The target is signal peptidase I from an Acidimicrobiia bacterium, possibly a single domain of it: MSRLRLFLTAVSATVVGFLARYVARFEAVDASMAPTIRAGDYLVATRLTGSSSRSVPPSTLVVFPHPTEADMLLVKRVVAVAGDTVGIHGGRLSVNQTALAQPWAQGALAGKGDWKLGKGQMFVLSDNRTVDTADSRTFGPIDTRSGVWRVRFRYWPISRIGAIGD

The starting binder is a nanobody, numbered sequentially along its chain: QVQLQESGGGLVQAGGSLRLSCAASGSIDDIVGTGWYRQAPGKEREFVATIAGYDKTYYADSVKGRFTISRDNAKNTVYLQMNSLKPEDTAVYYCAVTKYDLVFFLRLKKYWGQGTQVTVSS

The two are predicted to dock like this:
């Protein structure tokens, strides 16, 4: 009896510890991804474990640490990955010199620049362009070894439960 | 637990150079970035430099062009090369690592070294 209970407890603790390394929850706290993700949404994310950002589909939502505000997590949308070029000119976003449709975006795309993405890099943008938030236009591409997680679905509030990312 | 061992501080004349080292040991999985911060007497701790990902680096404006952060992954050690030092760089320099605290939520936790004094005399 006690030996079986100890065994089942140890197995359960091991399974929970393993899952906690790859699946996690978080709460969205700002409006940078509105209306896709609203402040107060509770989300599930999975760890990106590959060495290449090429395994991340375009338009994937990611959670990662702010590059210089070390205790802040950001949620953004991946618009380009390793090997891509990104251009922002005249309010237009191009990836590999082709205009990219952005049905998720709210507001005009400010800023300008050109970026070439290297190994493991991703270019990320806020969906909500009507608020002043940082993304790759400010801090450049991020990469998969920066502690990146993929957003999978919203589990709260109940009225908006479901998968996220078109 | 992460343990951080800092070294390389000391007294140097203005214009001189120092190299700080920060060796990490213990629970080093899930480290997302390593940085240097400094605190002068009577002032708040301020950001100096960080290195993360595939060696992406960021610097405070006050140190750009003079300081270089680098990483030796085989030794789990991060360096801060400080050149052209000024009296204004006098501070206690702290190494910090940022990790995920993955118990129930995605949360970031910062672990600090004990600090190393850098004194730049005029």
């Amino acid at each position: 009896m006690s030996r079986l209970r100890l065994f089942l407890t140890a197995v359960s603790a091991t399974v929970v510890g393993f899952l906690a390394r790859y699946v996690a929850r978080f709460e969205a706290v700002d409006a940078s991804m509105a209306p896709t993700i609203r402040a107060g949404d509770y989300l599930v994310a999975t760890r990106l474990t590959g060495s290449s950002s090429r395994s991340v589909p375009p338009s994937t939502l990611v959670v990662f640490p702010h590059p210089t505000e070390a205790d802040m997590l950001l949620v953004k949308r991946v618009v380009a990955v390793a090997g891509d070029t990104v251009g922002i000119h005249g309010g237009r976003l191009s990836v590999n010199q082709t205009a990219l449709a952005q049905p998720w975006a709210q507001g005009a795309l400010a800023g300008k620049g050109d970026w070439k993405l290297g190994k493991g890099q991703m270019f990320v943008l806020s969906d909500n362009r009507t608020v002043d938030t940082a993304d790759s236009r400010t801090f450049g591409p991020i990469d998969t070894r920066s502690g990146v997680w993929r957003v999978r679905f919203r589990y709260w509030p109940i009225s908006r439960i479901g998968a996220i990312g078109d | 637990q992460v343990q951080l061992q800092e070294s390389g501080g000391g007294l140097v004349q203005a214009g001189g150079s120092l190299r700080l080292s920060c060796a990490a040991s213990g629970s080093i999985d899930d480290i997302v970035g390593t940085g240097w911060y400094r605190q002068a007497p009577g002032k708040e701790r301020e950001f100096v430099a960080t290195i993360a990902g595939y060696d992406k680096t960021y610097y405070a404006d006050s140190v750009k062009g003079r300081f270089t952060i680098s990483r030796d992954n085989a030794k789990n050690t991060v360096y801060l090369q400080m050149n052209s030092l000024k009296p204004e760089d006098t501070a206690v320099y702290y190494c910090a690592v940022t990790k995920y605290d993955l118990v129930f939520f995605l949360r970031l936790k910062k672990y600090w070294g004990q600090g190393t004094q850098v004194t730049v005399s005029s």

All structures and changes in binding described here are computer predictions, with nothing measured in the lab.

The first variant carries Y54L in CDR2, where the binder's tyrosine lies against target Gly120, Asp143 and Arg145 and hydrogen-bonds to Asp143 through its backbone. Taken on its own, Y54L appears binding-neutral in the prediction, so the starting design remains the incumbent, the best so far. Leucine keeps only the packing against Asp143 and Arg145, which suggests that the aromatic ring is dispensable.

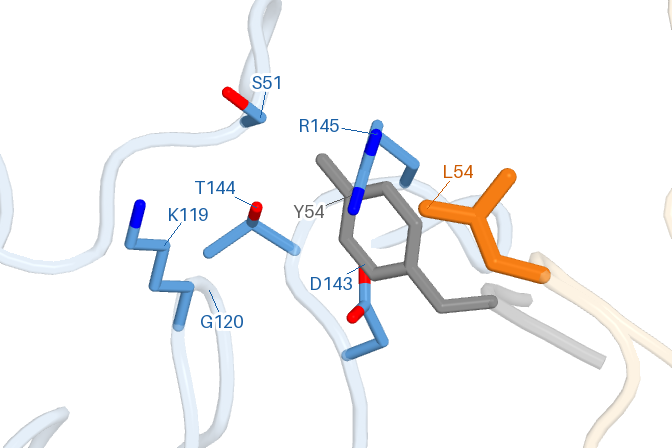
Y54L, with the old side chain in gray, the new one in orange, and target residues including Gly120, Asp143 and Arg145 in blue. Throughout, dashed lines are the polar contacts of just the one model drawn; the discussion ignores those that don't recur across predictions.

L108E replaces a CDR3 leucine nestled against target Pro65, Asp71, Met72 and Leu73. In this variant, predicted binding is far weaker than in the incumbent, and leucine stays. The binder cannot be placed reliably, so its new contacts are unknown. A negative charge probably sits badly on a largely nonpolar patch that already has an aspartate.

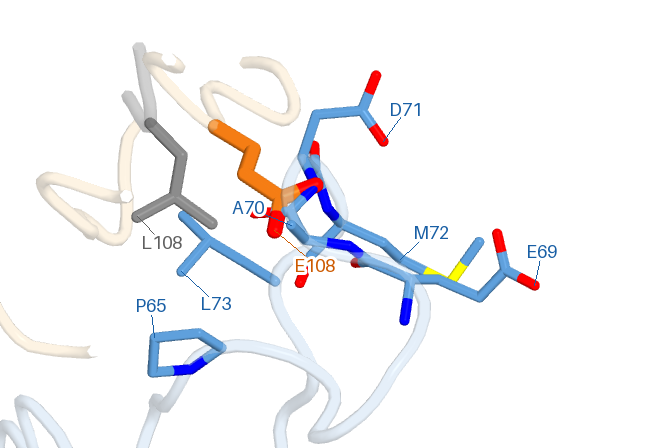
L108E, laid onto the earlier design's pose, beside target Pro65, Asp71, Met72 and Leu73.

T98K lengthens a CDR3 residue that touches target Ala70. Following T98K, the binder is expected to hold the target more tightly, and this variant becomes the incumbent. Lysine keeps that contact and adds a hydrogen bond to the backbone of target His66, probably thanks to its longer reach. Elsewhere, binder Phe104 gains packing against target Val16 and Ala20, while contacts with target Tyr42 and Met72 drop away.

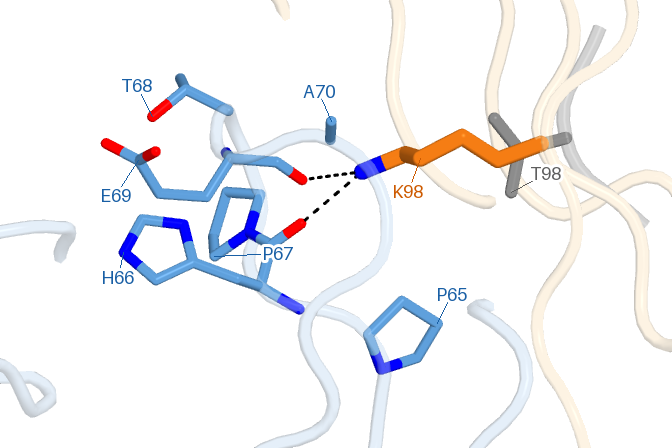
T98K beside the target loop from Pro65 to Ala70.

Y54S shrinks the CDR2 tyrosine, which in this incumbent rests only on target Arg145. Binding-wise, the variant is predicted to be unchanged, and it is not kept. Serine touches target Asp143 and Arg145 and hydrogen-bonds to Ser146 through both backbone and side chain, which may make up for the lost ring.

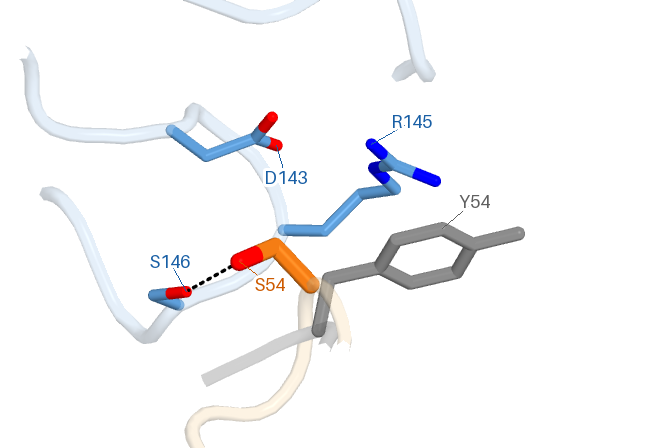
Y54S with target Asp143, Arg145 and Ser146.

V32G and F104Y come as a pair. Val32 in CDR1 contacts target Pro65 and Gly147, while Phe104 in CDR3 touches target Val16 and Ala20 and pairs backbone to backbone with Arg25. Taken together, the substitutions appear to disfavor binding in the model, and both are dropped. Gly32 only grazes target Arg145, and Tyr104 keeps a backbone hydrogen bond to Arg25 without the packing. Binder Asp30 also loses its salt bridges to target Arg21 and Arg47. Either substitution could be responsible.

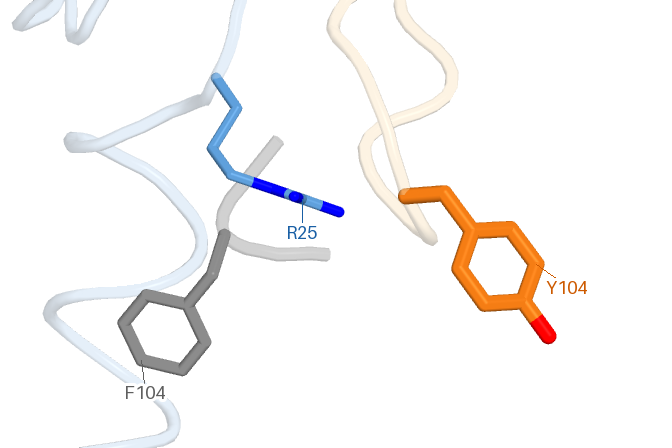
F104Y near target Arg25, with the old binder laid onto the new pose.

L102W and L106W enlarge two CDR3 leucines. Leu102 touches target Arg21 and Trp149, while Leu106 sits among target Ala24, Phe26, Val63 and Trp149, its backbone bonded to that of Arg25. In this variant, the modelled association is far weaker than in the incumbent, which stands. Trp102 finds no lasting contact. Trp106 touches target Arg21, Ala24 and Trp149 and hydrogen-bonds to the backbones of Ala20 and Val23, but both it and binder Phe104 lose their pairing with Arg25. The added bulk plausibly pushes the loop off the target strand, though neither tryptophan is tested alone.

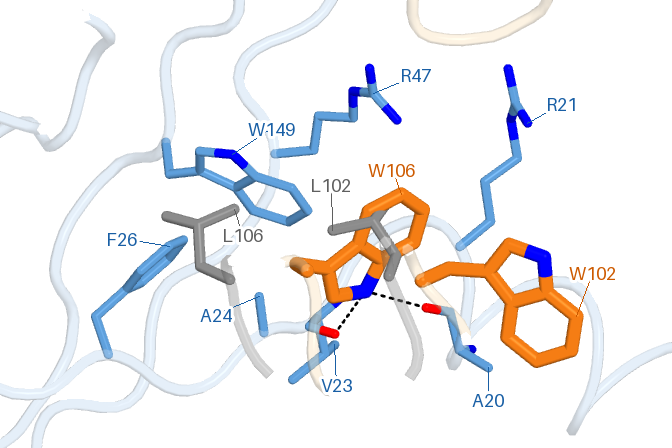
L102W and L106W with target Ala20, Arg21, Val23, Ala24, Phe26 and Trp149.

D29G and Y58T alter CDR1 and CDR2. Binder Asp29 merely brushes target Arg21, whereas binder Tyr58 lies against target Pro67, Thr68 and Phe139 and hydrogen-bonds to the Phe139 backbone. Following these substitutions, the binder is predicted to bind much less tightly, and neither is kept. Neither new residue holds a stable contact, binder Asp30 loses its salt bridge to target Arg21, and framework Phe47 leaves target Thr68. Removing the tyrosine seems the likelier cause, but glycine could also loosen CDR1.

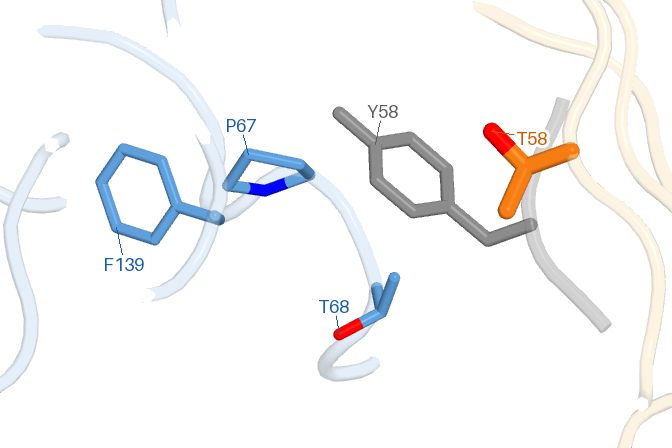
Y58T with target Pro67, Thr68 and Phe139.

K56T shortens a CDR2 lysine that only skims target Phe139 and Pro141. In predicted binding, the variant is improved, and it takes over as the incumbent. Threonine hydrogen-bonds to target Gln121 and Asp143 and rests against the latter. Binder Tyr54 gains contacts with target Ser51 and Gly120, although a few others fade. A short side chain likely holds its hydroxyl near these polar partners, where a long, flexible lysine finds little purchase.

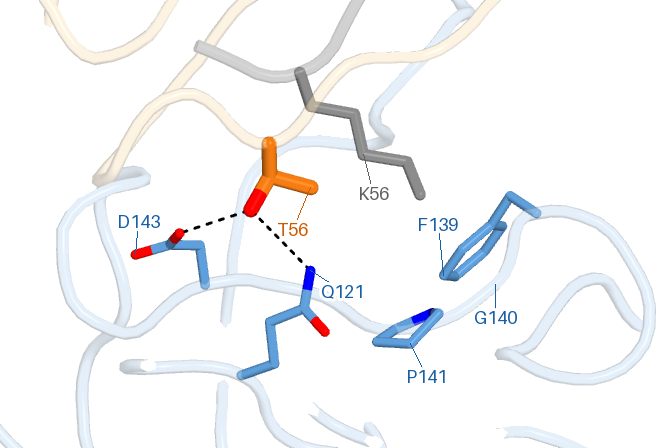
K56T with target Gln121, Phe139, Pro141 and Asp143.

Y58N replaces the CDR2 tyrosine that now leans on target Pro67 and hydrogen-bonds to the Pro141 backbone. By itself, Y58N is computed to disfavor binding, so tyrosine stays. Asparagine touches only target Thr68. It seems too short to provide both the proline packing and the backbone bond, a reading that also fits the earlier variant with threonine here.

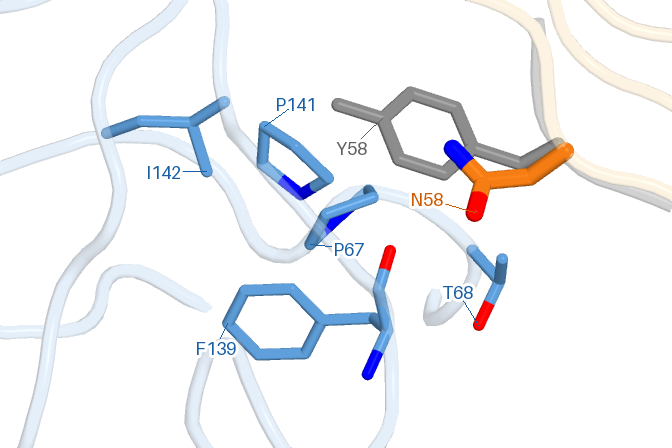
Y58N with target Pro67, Thr68, Phe139 and Pro141.

Y54D puts an acid into CDR2, where the tyrosine now touches target Ser51, Lys119, Gly120, Asp143 and Arg145, with hydrogen bonds to Ser51, Asp143 and Arg145. In the Y54D variant, binding is expected to be weaker than in the incumbent, and the substitution is discarded. Aspartate hydrogen-bonds to target Ser146 but sits close to the negative Asp143, and binder Thr56 loses its hydrogen bonds. Since leucine and serine are tolerated in earlier backgrounds, charge repulsion is a likelier explanation than loss of the ring.

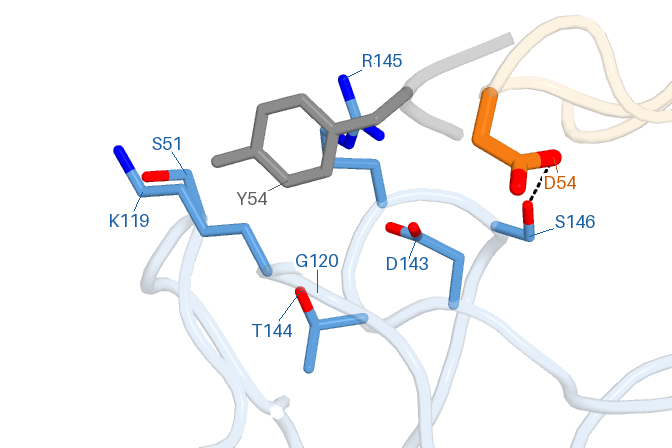
Y54D with target Ser51, Gly120, Asp143, Arg145 and Ser146.

A52F and K110A change a CDR2 alanine that scarcely reaches target Asp143 and Ser146, and a CDR3 lysine that touches target Ala70. Following the pair, the binder is predicted to bind more tightly, and both substitutions join the incumbent. Phe52 lies against target Pro65, Pro67 and Asp143, while Ala110 still meets target Ala70. Binder Tyr37 and Lys98 also gain contact with Ala70, and Lys98 bonds to the backbone of target Glu69, though binder Asp30, Val32 and Tyr54 each give up an interaction. An aromatic ring suits proline surfaces, but removing the lysine may contribute too.

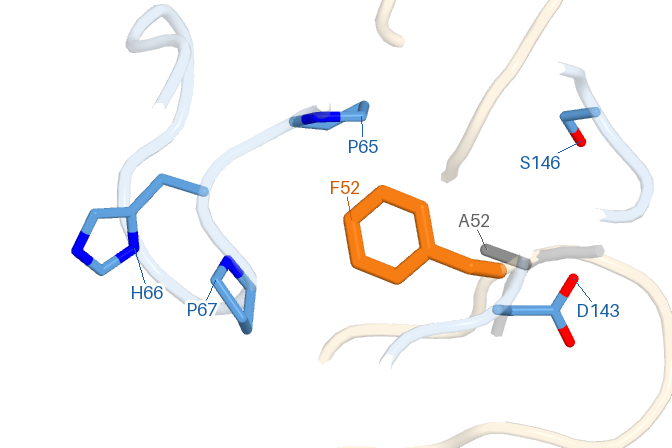
A52F with target Pro65, Pro67, Asp143 and Ser146.

D55N removes the charge from a CDR2 residue in marginal contact with target Asp143. As for binding, the modelled variant is unchanged, and the incumbent stays. Asparagine is just as peripheral, probably too far out for the charge to matter.

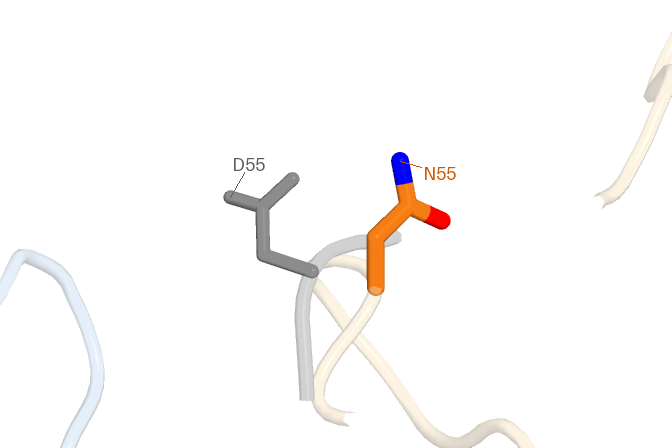
D55N, with no target residue close enough to be drawn.

G53P replaces a CDR2 glycine at the fringe of target Asp143, Arg145 and Ser146. Taken alone, G53P is predicted to be binding-neutral and is not adopted. Proline settles against Arg145 and Ser146, so the loop seems to accept a stiffer residue without profiting from it.

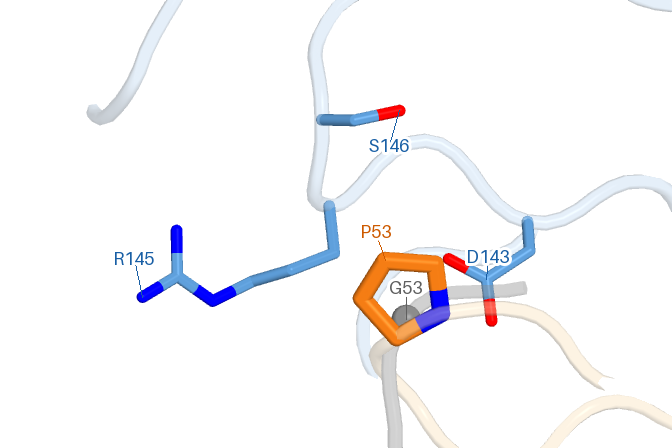
G53P with target Asp143, Arg145 and Ser146.

T56N and R107Y change the CDR2 threonine bonded to target Gln121 and Asp143, and a CDR3 arginine that grazes target Glu27 and Leu73. In this variant, computed binding is about as strong as in the incumbent, which is retained. Asn56 touches Asp143 without the hydrogen bonds, and Tyr107 hardly reaches Leu73. New contacts from binder Val32 to target Gly147 and binder Tyr37 to the target Ala70 backbone may compensate, or the threonine's bonds may be dispensable here.

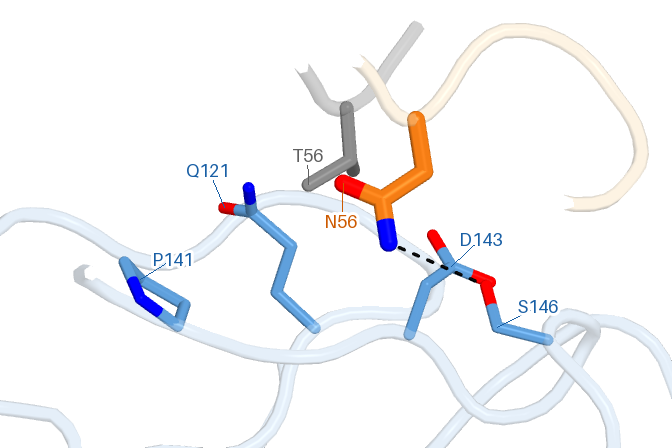
T56N with target Gln121, Pro141, Asp143 and Ser146.

L108N returns to the CDR3 leucine lying on target Pro65, Asp71, Met72 and Leu73. Following L108N, the binder is expected to bind about as tightly as the incumbent, and leucine remains. Asparagine keeps the contacts with Asp71 and Leu73, and binder Lys98 regains its bond to the target His66 backbone. Tolerance of a neutral polar residue suggests that glutamate's difficulty is its charge, or perhaps its length.

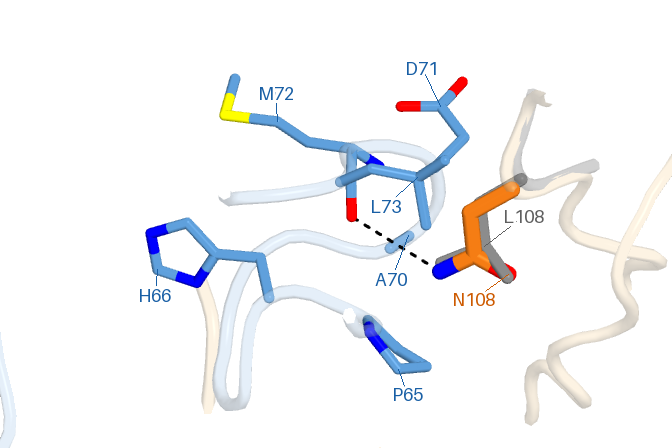
L108N with target Pro65, Asp71, Met72 and Leu73.

L102K places a positive charge where a CDR3 leucine touches target Trp149. Binding-wise, the prediction is unchanged, and the substitution is set aside. Lysine lies along target Ala24 and Trp149 and hydrogen-bonds to the backbones of Ala20 and Val23. The cost of drawing a charged group out of water may cancel those gains.

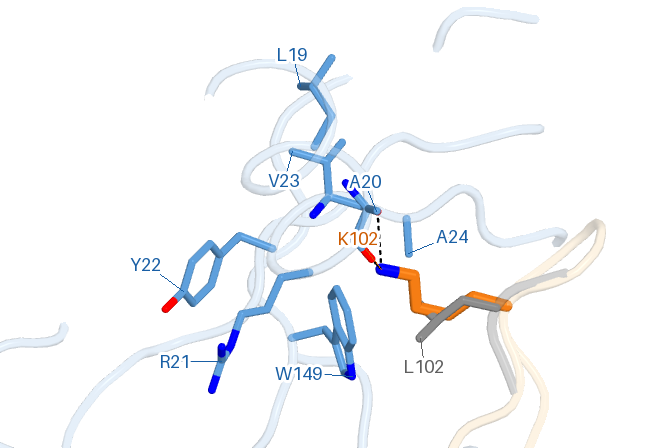
L102K with target Ala20, Val23, Ala24 and Trp149.

F105W enlarges a CDR3 ring resting on target Arg25, Phe26, Glu27 and Tyr42. On its own, F105W appears binding-neutral in the model, so phenylalanine stays. Tryptophan covers the same residues amid some reshuffling of nearby contacts, suggesting that either aromatic serves.

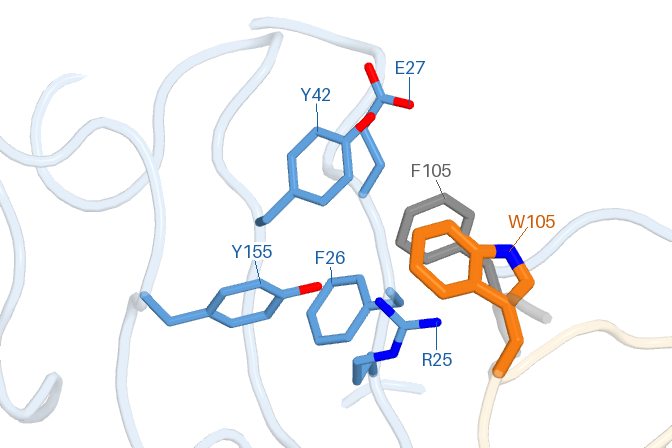
F105W with target Arg25, Phe26, Glu27 and Tyr42.

F104G strips the side chain from a CDR3 residue whose only contact is now a backbone hydrogen bond to target Arg25. In the F104G variant, predicted binding is about as strong as in the incumbent, which stands. Glycine hardly touches Arg25, and binder Leu106 loses contact with target Val63. The ring seems dispensable, but the contacts do not explain why losing the hydrogen bond costs so little.

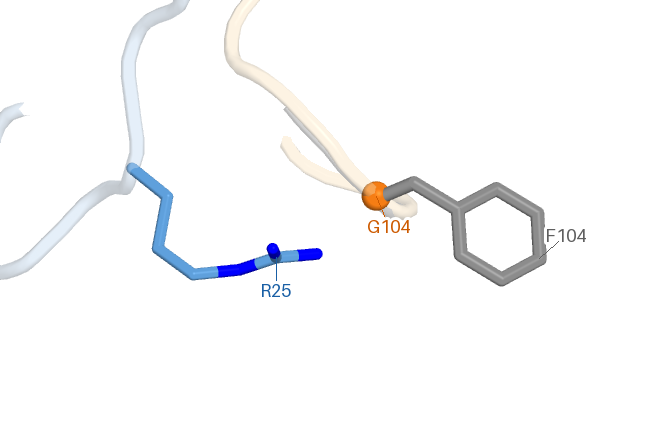
F104G beside target Arg25.

The best design overall carries A52F, K56T, T98K and K110A. It is predicted to bind far better than the starting nanobody, with a confidently modelled interface.

Its sequence is: QVQLQESGGGLVQAGGSLRLSCAASGSIDDIVGTGWYRQAPGKEREFVATIFGYDTTYYADSVKGRFTISRDNAKNTVYLQMNSLKPEDTAVYYCAVKKYDLVFFLRLKAYWGQGTQVTVSS

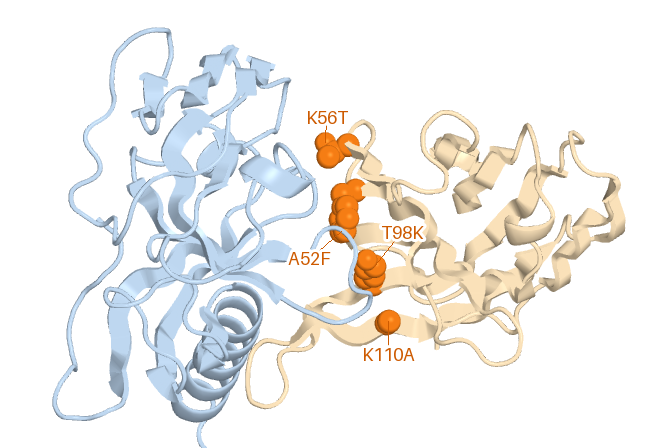
The whole final complex, with the target in pale blue, the binder in pale orange and the side chains that differ from the start as orange spheres.

The predictions favor a binder that surrounds the target loop from Pro65 to Leu73. Aromatic rings at binder positions 52 and 58 cover its prolines, and a lysine at 98 reaches its backbone, although the gain with Phe52 is seen only alongside Ala110. A small polar residue at binder position 56 suits target Gln121 and Asp143. In CDR3, Tyr100, which is never varied, and Leu106 cover the nonpolar surface around target Leu73 and Trp149. Binder Leu106 also pairs with the backbone of target Arg25, and an aromatic at 105 lies across the same strand.

Binder positions 53, 55, 102 and 104 accept the single substitutions tried without predicted gain, as 54 and 108 do the uncharged ones. The predictions disfavor acids at 54 and 108, each near a target aspartate, and a short side chain at 58. They also count against tryptophans at 102 and 106 together, and against combining glycine at 32 with tyrosine at 104.